# Fitting an antibody Fv to the glycine cleavage system H protein

The site on the glycine cleavage system H protein poses a problem of mixed chemistry. Carboxylates, exposed apolar side chains and a lysine share one surface, and an antibody that covers them has to repay each polar group for the water it displaces. All structures and binding outcomes here are computed, and none comes from an experiment.

Target sequence: MNVPAALRYTKDHEWIQLLDDGATALVGITDFAQSELGDIVFVELKPAGTALKEHEIFGTVEAVKTVADLFAPVAGEILEVNAGLDSAETVNQDPYGSGWMVKMKLADPASVANLLDAAAYRELIGG

Starting Fv: VH: EVQLVESGGGLVQPGRSLRLSCTASGFTFSFSTMSWVRQAPGKGLEWVAEILNKSYGYHTEYAESVKGRFTISRDDSKSIVYLQMNSLRTEDTALYYCTRWGRLSVDLGSGRVAVMDVWGKGTTVTVSS VL: DIQMTQSPSSVSASVGDRVTITCRASQSNILLFNWYQQKPGKAPKLLIYAASYLASGVPSRFSGSGSGTDFTLTISSLQPEDFASYFCQQEGNYGATFGGGTKVEME

This is the structural model for those sequences.
């Protein structure tokens, strides 16, 4: 399982990447999550402008046998939704790259440091 | 009350054909994936075929043992799933169950999974010379 | 193709016994793992889904555990109505594979 060292992770298998402006971030699901879901056929995301609290649902992922909710890793506002996810298989193919889901303006960017680092997340998923 | 009622089983000679039907009621049939599962006398369970709903283009899959001989289809207006069984062999002798893939909750309802949650009583197919 | 190896194939037990049934998948790429109960002359009944969730109406003496390739069904204190056959099942994107079954019978 690929777990990039530079990202932060949730127990619900979302990843977050704080961008260079120190105020915005990309959010998606991990390689482990996409492998556990199987072939993803549909991704529904709340629109740009939506305010989210920590752990608030920002969308759903539908695979052939599974529907799962997506949880905000930290509080903020959705700035952009990845239009490329009309091709939902992108999440399976490149979960950390082109498979990103939302770009958020963070309410408190420092809160990202409280999330799991790669080593802690790797331990959570069994290695 | 969710119900699946199979019919069309019988005694047939090898090489002949049968068509099984499964009539569904008590749920929104058109949203569900449907499968056939068979059980030979005194044996375990074998998944045979499945058909997804309209949103998935009515995609079908088959067990290798029946591929090319069996065809699953559905009529959403009648809430019926069919199994057309051609070129029957003695090893196709079994009780044939119709099953629904229901969506059940996990993790306090944050996710749902598809599982074979409802089964009919089955219809018996005997292939004997 | 994923093979499901279920053991034991049968067990003789008495009311009150703890019964453990195991199932092993040949590969770790399964999506879901379920257990079914089947009484003689009846259709299978969903018992446990997603490894550890009890289906509606299933008594708490039944429990499931496991992950990866190794899964276990436990009956903590066998009751007269629990004498039946039990089948494990894995699911992929499409279809399913069942274990060979375990017959739990009165000794």
């Amino acid at each position: 399982m690929n777990v990039p060292a530079a990202l932060r992770y949730t127990k619900d298998h979302e990843w977050i990447q704080l961008l260079d402006d120190g105020a915005t971030a990309l959010v998606g699901i991990t390689d482990f999550a996409q492998s556990e879901l199987g072939d993803i056929v549909f991704v529904e995301l709340k629109p740009a402008g939506t305010a989210l609290k920590e752990h608030e649902i920002f969308g759903t992922v539908e695979a052939v046998k599974t529907v799962a909710d997506l949880f905000a890793p930290v509080a903020g506002e959705i700035l952009e939704v990845n239009a490329g996810l009309d091709s939902a298989e992108t999440v399976n193919q490149d979960p950390y790259g082109s498979g990103w889901m939302v770009k958020m303006k963070l309410a408190d960017p420092a809160s990202v440091a409280n999330l799991l680092d790669a080593a802690a997340y790797r331990e959570l998923i069994g290695g | 009350e969710v119900q699946l009622v199979e019919s069309g089983g019988g005694l047939v000679q090898p090489g002949r054909s049968l068509r099984l039907s499964c009539t569904a009621s008590g749920f929104t049939f058109s949203f569900s994936t449907m499968s056939w599962v068979r059980q030979a006398p005194g044996k375990g369970l074998e998944w045979v075929a499945e058909i997804l709903n309209k949103s998935y283009g009515y995609h079908t899959e088959y067990a290798e043992s029946v591929k090319g001989r069996f065809t699953i289809s559905r009529d959403d207006s009648k809430s019926i799933v069919y199994l057309q069984m051609n070129s029957l062999r003695t090893e196709d002798t079994a009780l044939y169950y119709c099953t629904r893939w229901g969506r059940l909750s996990v993790d306090l309802g944050s996710g749902r999974v598809a599982v074979m949650d409802v089964w009919g009583k089955g219809t018996t197919v005997t292939v004997s010379s | 193709d994923i093979q499901m190896t279920q053991s034991p194939s049968s067990v003789s037990a008495s009311v009150g016994d703890r019964v453990t049934i195991t199932c092993r998948a040949s590969q770790s790429n399964i999506l879901l793992f379920n257990w079914y109960q089947q009484k003689p002359g009846k259709a299978p009944k969903l018992l446990i889904y997603a490894a550890s969730y009890l289906a509606s109406g299933v008594p708490s003496r039944f429990s499931g555990s496991g992950s990866g390739t190794d899964f276990t069904l436990t009956i903590s204190s066998l009751q007269p109505e629990d004498f039946a056959s039990y089948f494990c099942q894995q699911e992929g994107n499409y279809g399913a594979t069942f274990g060979g079954g375990t017959k739990v019978e009165m000794e």

HC and LC mark the antibody's heavy and light chains. Numbering runs sequentially along each chain, without an antibody numbering scheme. Each mutant is made from the running best and compared with it.

## LC Y94→K

Replacing this CDR-L3 tyrosine with lysine gives a predicted loss. An aromatic ring becomes a flexible cation, but neither the starting Fv nor the mutant docks reliably, so contacts cannot explain the result.

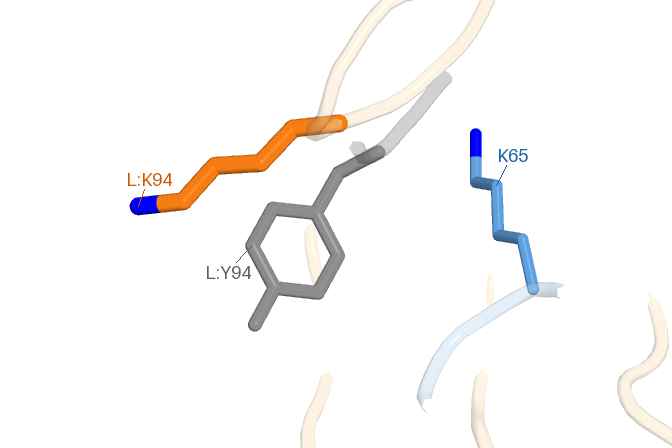
LC Y94→K near target K65, with the earlier binder laid onto the mutant's pose, the old side chain gray, the new one orange and the target blue. Each close-up shows one of several predicted models, with close polar atoms joined by dashes; some don't hold up in repeat predictions, and the text doesn't count them.

## HC E50→W

Tryptophan at this CDR-H2 position is expected to hurt. It removes a negative charge and adds considerable bulk, and with the pose still uncertain we cannot tell which matters.

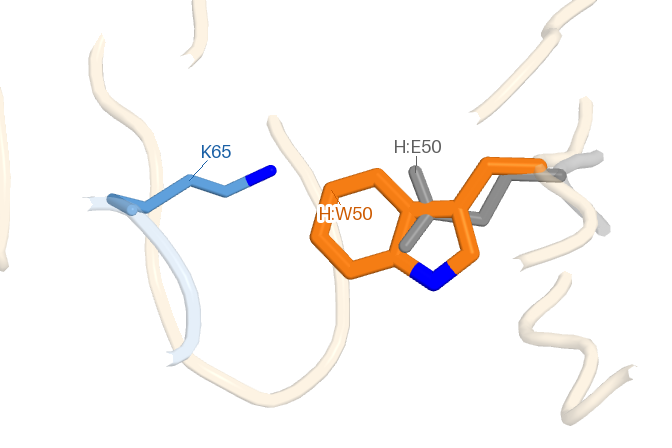
HC E50→W near target K65, with the earlier binder laid onto the mutant's pose.

## LC Y94→M

Methionine in place of LC Y94 is computed to be unfavorable. Both a charged and an apolar chain fall short of tyrosine, which hints that its ring or hydroxyl is useful, though there is no trustworthy geometry to confirm it.

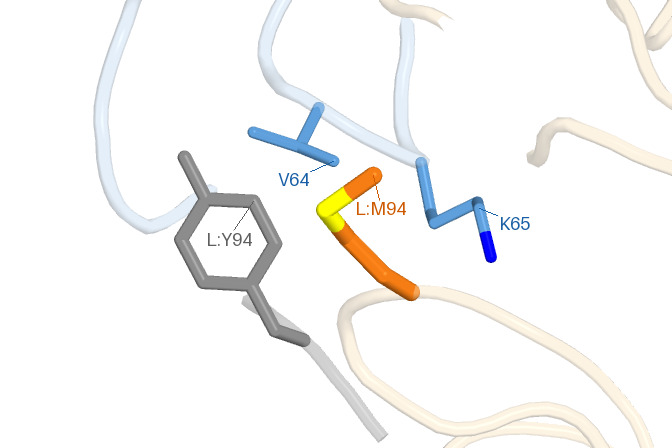
LC Y94→M with target V64 and K65.

## HC Y56→R

Exchanging this CDR-H2 tyrosine for arginine brings a predicted loss. The mutant has no well-defined binding mode either, so no particular interaction can be blamed.

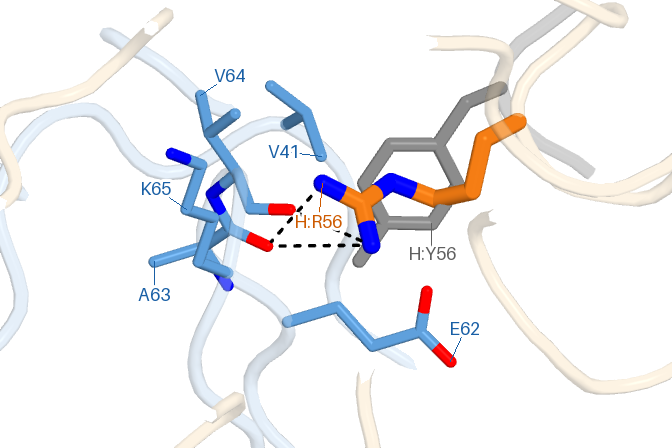
HC Y56→R with target V41 and E62 through K65, the earlier binder laid onto the mutant's pose.

## LC L31→H

Histidine at this CDR-L1 position is expected to hurt binding. A polar ring replaces an aliphatic side chain, but the docking is too uncertain to interpret. The starting Fv remains the running best.

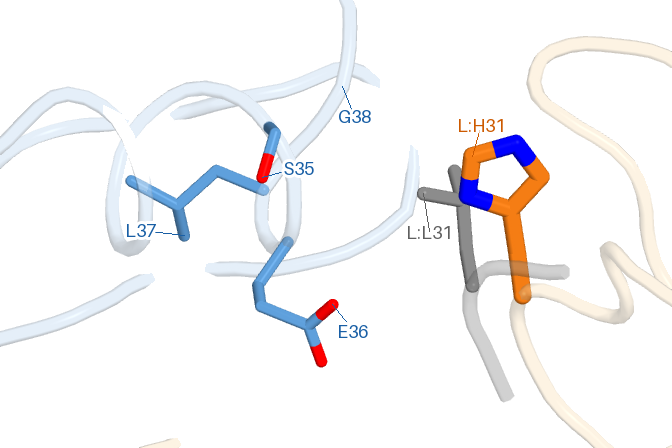
LC L31→H with target S35, E36, L37 and G38.

## HC S55→R

Arginine in place of this CDR-H2 serine gives a predicted gain, and the mutant becomes the running best. The complex now has a credible pose, in which HC R55 lies against target F42 and forms salt bridges with target E44 and E62.

Arginine suits such a patch: its long side chain can cover an aromatic ring while the guanidinium engages two carboxylates. Serine has neither the reach nor the charge, so these contacts plausibly fix the Fv's orientation.

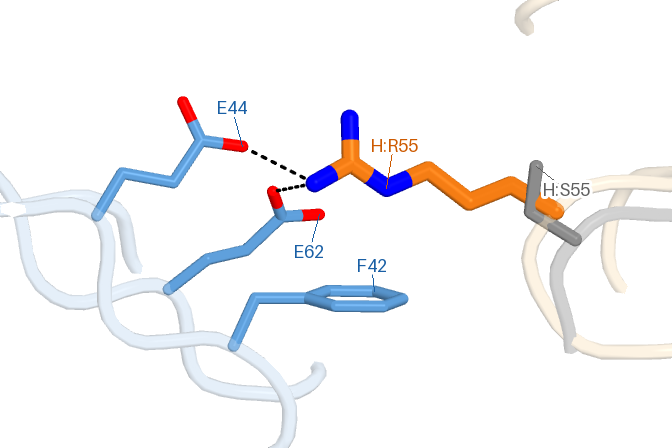
HC S55→R with target F42, E44 and E62.

## HC Y56→R

Repeated beside HC R55, this mutation produces a large predicted loss. In the running best, the tyrosine rests against target V41, F42 and V64 and hydrogen-bonds to target E62 and the backbone of A63. With arginine, the defined pose disappears.

A nearby glutamate is apparently not reason enough to add a cation. This position seems to need a ring that fills an apolar patch while still offering a polar tip.

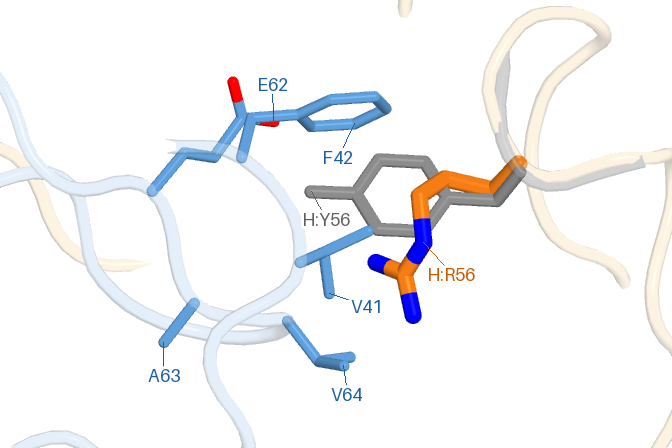
HC Y56→R with target V41, F42, E62, A63 and V64, the mutant laid onto the earlier design's pose.

## LC E91→L

Leucine at this CDR-L3 position is computed to be favorable and is carried forward. The glutamate forms a salt bridge with target K65, whereas the leucine makes apolar contact with that lysine.

The surroundings rearrange too. Target K65 now pairs with HC E50, touches LC L32 and hydrogen-bonds to the backbone of LC N93, giving up backbone bonds from LC G92 and G95. The likely benefit is that the lysine keeps a counter-charge while its methylenes gain a better apolar cover.

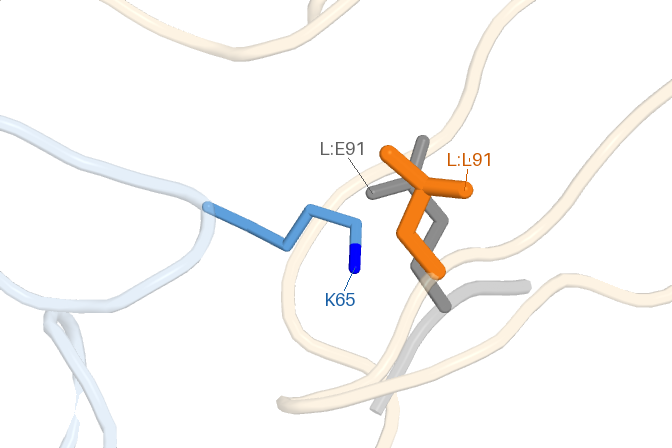
LC E91→L with target K65.

## HC R55→H

Changing HC R55 to histidine is expected to hurt. Contact with target F42 survives, but both salt bridges, to target E44 and E62, are gone, and a new contact between HC V113 and target T66 does not make up the difference. Histidine is shorter and mostly neutral, which suggests that charge and reach account for much of arginine's value.

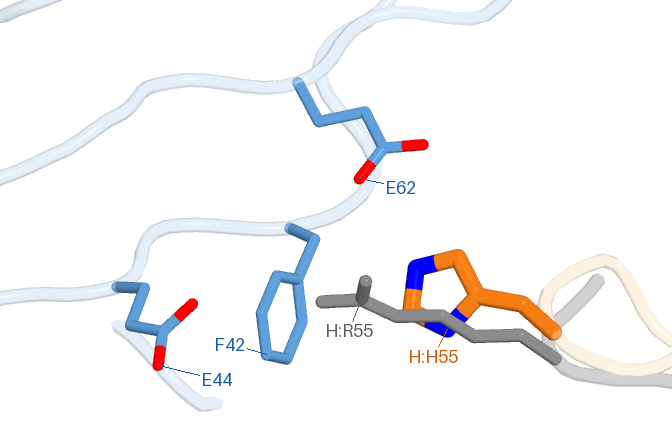
HC R55→H with target F42, E44 and E62.

## LC L32→P

Proline at this CDR-L1 position is computed to be strongly unfavorable. Leucine sits against target K65 and T66, which proline only grazes. HC Y56 also loses target F42, and LC L31 loses target G38.

New contacts from HC R103 to target E62 and from HC S110 to target D69 do not compensate. Proline restricts the backbone and lacks an amide hydrogen, so it may distort the loop as well as uncover the lysine.

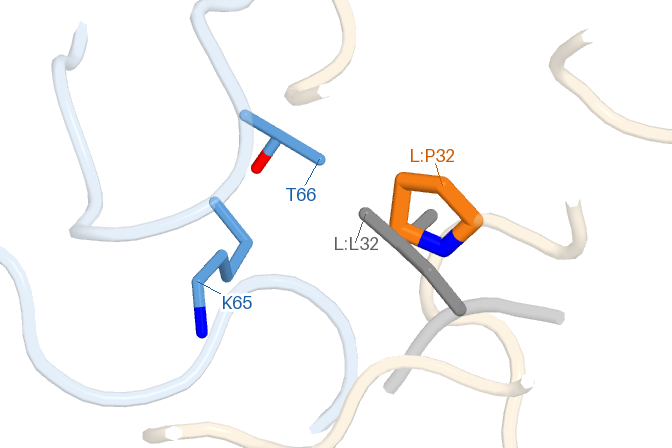
LC L32→P with target K65 and T66.

## HC T33→F

A predicted gain follows when this CDR-H1 threonine becomes phenylalanine, and the mutation joins the running best. Threonine makes no consistent contact with the target, while the larger ring reaches target V64. Burying more of that valine, with no contacts lost elsewhere, is the simplest explanation.

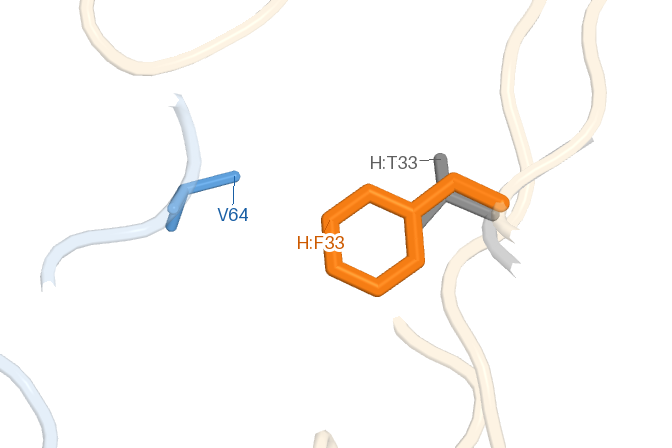
HC T33→F with target V64.

## LC N93→D

Aspartate in place of this CDR-L3 asparagine is expected to hurt badly. The asparagine lies against target D39 and hydrogen-bonds to both its side chain and its backbone. Aspartate keeps the packing and the backbone bonds, including one to target K65, but trades the side-chain bond for a close approach of two negative charges.

Three packing contacts also go: HC R103 with target V67, LC L31 with target G38, and LC L32 with target K65. Since the two side chains are nearly identical in shape, repulsion and the missing donor are the probable causes.

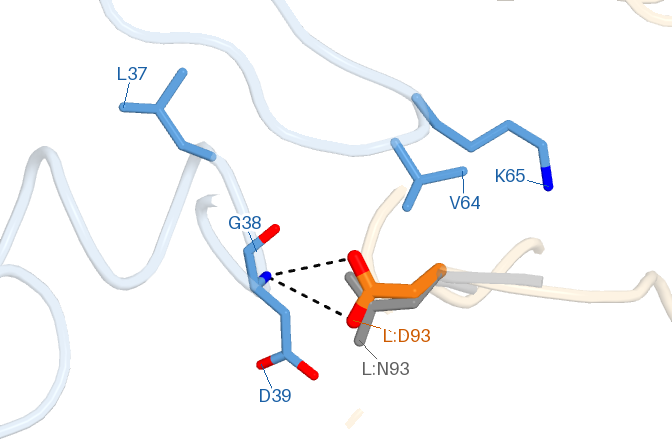
LC N93→D with target L37, G38, D39, V64 and K65.

## HC R112→W

Tryptophan at this CDR-H3 position gives a large predicted loss. It preserves the arginine's main-chain hydrogen bond and packing with target V67, but cannot form the salt bridge to target D69, which now lies close to the acidic HC D107.

Farther off, HC R55 loses its bridge to target E44, HC R103 loses its bridge to target E62, and HC L52 leaves target V64. Added contacts from HC F33 to target K65 and from the HC S110 backbone to target D69 are not enough. The arginine probably balances local charge and helps seat the loop, though tryptophan's bulk may also contribute to the loss.

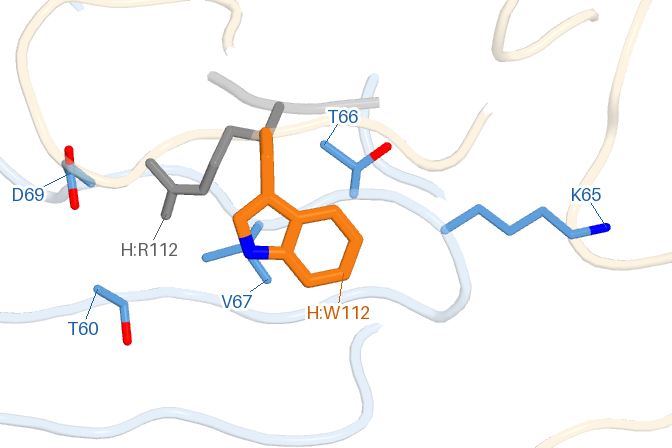
HC R112→W with target T60, K65, T66, V67 and D69.

## HC G111→I

Isoleucine in place of this CDR-H3 glycine is expected to help, and it is kept. Glycine only brushes target V67 and A68. Isoleucine adds an equally faint touch on target T66, while LC L32 loses its contact with that residue. These contacts do not explain the gain. A branched residue might stiffen the loop, but that is conjecture.

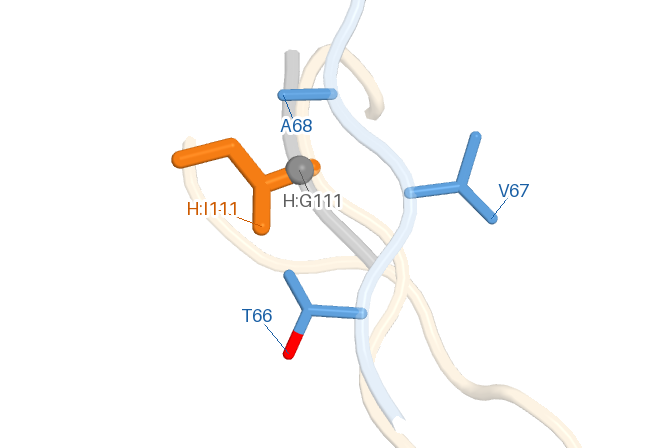
HC G111→I with target T66, V67 and A68.

## The resulting Fv

The overall best carries HC T33→F/S55→R/G111→I and LC E91→L. It shows a large predicted gain over the starting Fv, and its interface is modelled with confidence.

Final Fv: VH: EVQLVESGGGLVQPGRSLRLSCTASGFTFSFSFMSWVRQAPGKGLEWVAEILNKRYGYHTEYAESVKGRFTISRDDSKSIVYLQMNSLRTEDTALYYCTRWGRLSVDLGSIRVAVMDVWGKGTTVTVSS VL: DIQMTQSPSSVSASVGDRVTITCRASQSNILLFNWYQQKPGKAPKLLIYAASYLASGVPSRFSGSGSGTDFTLTISSLQPEDFASYFCQQLGNYGATFGGGTKVEME

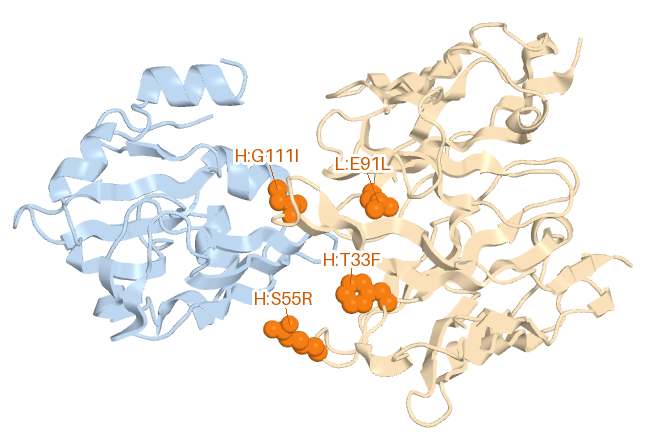
The whole final complex, with the target pale blue, the Fv pale orange and the side chains that differ from the start as orange spheres.

## What this target wants from a binder

The predictions favor a binder that encloses the target loop bearing V64 and K65. The valine takes aromatic and aliphatic cover from HC F33, L52 and Y56 and from LC Y94. The lysine takes one carboxylate, HC E50, with apolar walls from HC W101, HC A114 and LC L32. At nearby LC 91, leucine is preferred to a second acid.

Around that center, the models favor arginines facing the target's carboxylates: HC R55 for E44 and E62, HC R103 for E62, and HC R112 for D69. Target D39 is well served by the neutral amide of LC N93. CDR-H3 adds main-chain pairing, from HC S110, R112 and A114 to target D69, V67 and K65 respectively, and within that stretch isoleucine is preferred to glycine at HC 111.

The predictions argue against an acid facing target D39, proline at LC 32, and giving up the arginines at HC 55 and 112. They also disfavor the replacements tried at HC E50 and LC L31. Positive charge is expected to help only where it is well placed, and at HC 56 and LC 94 the predictions favor keeping tyrosine.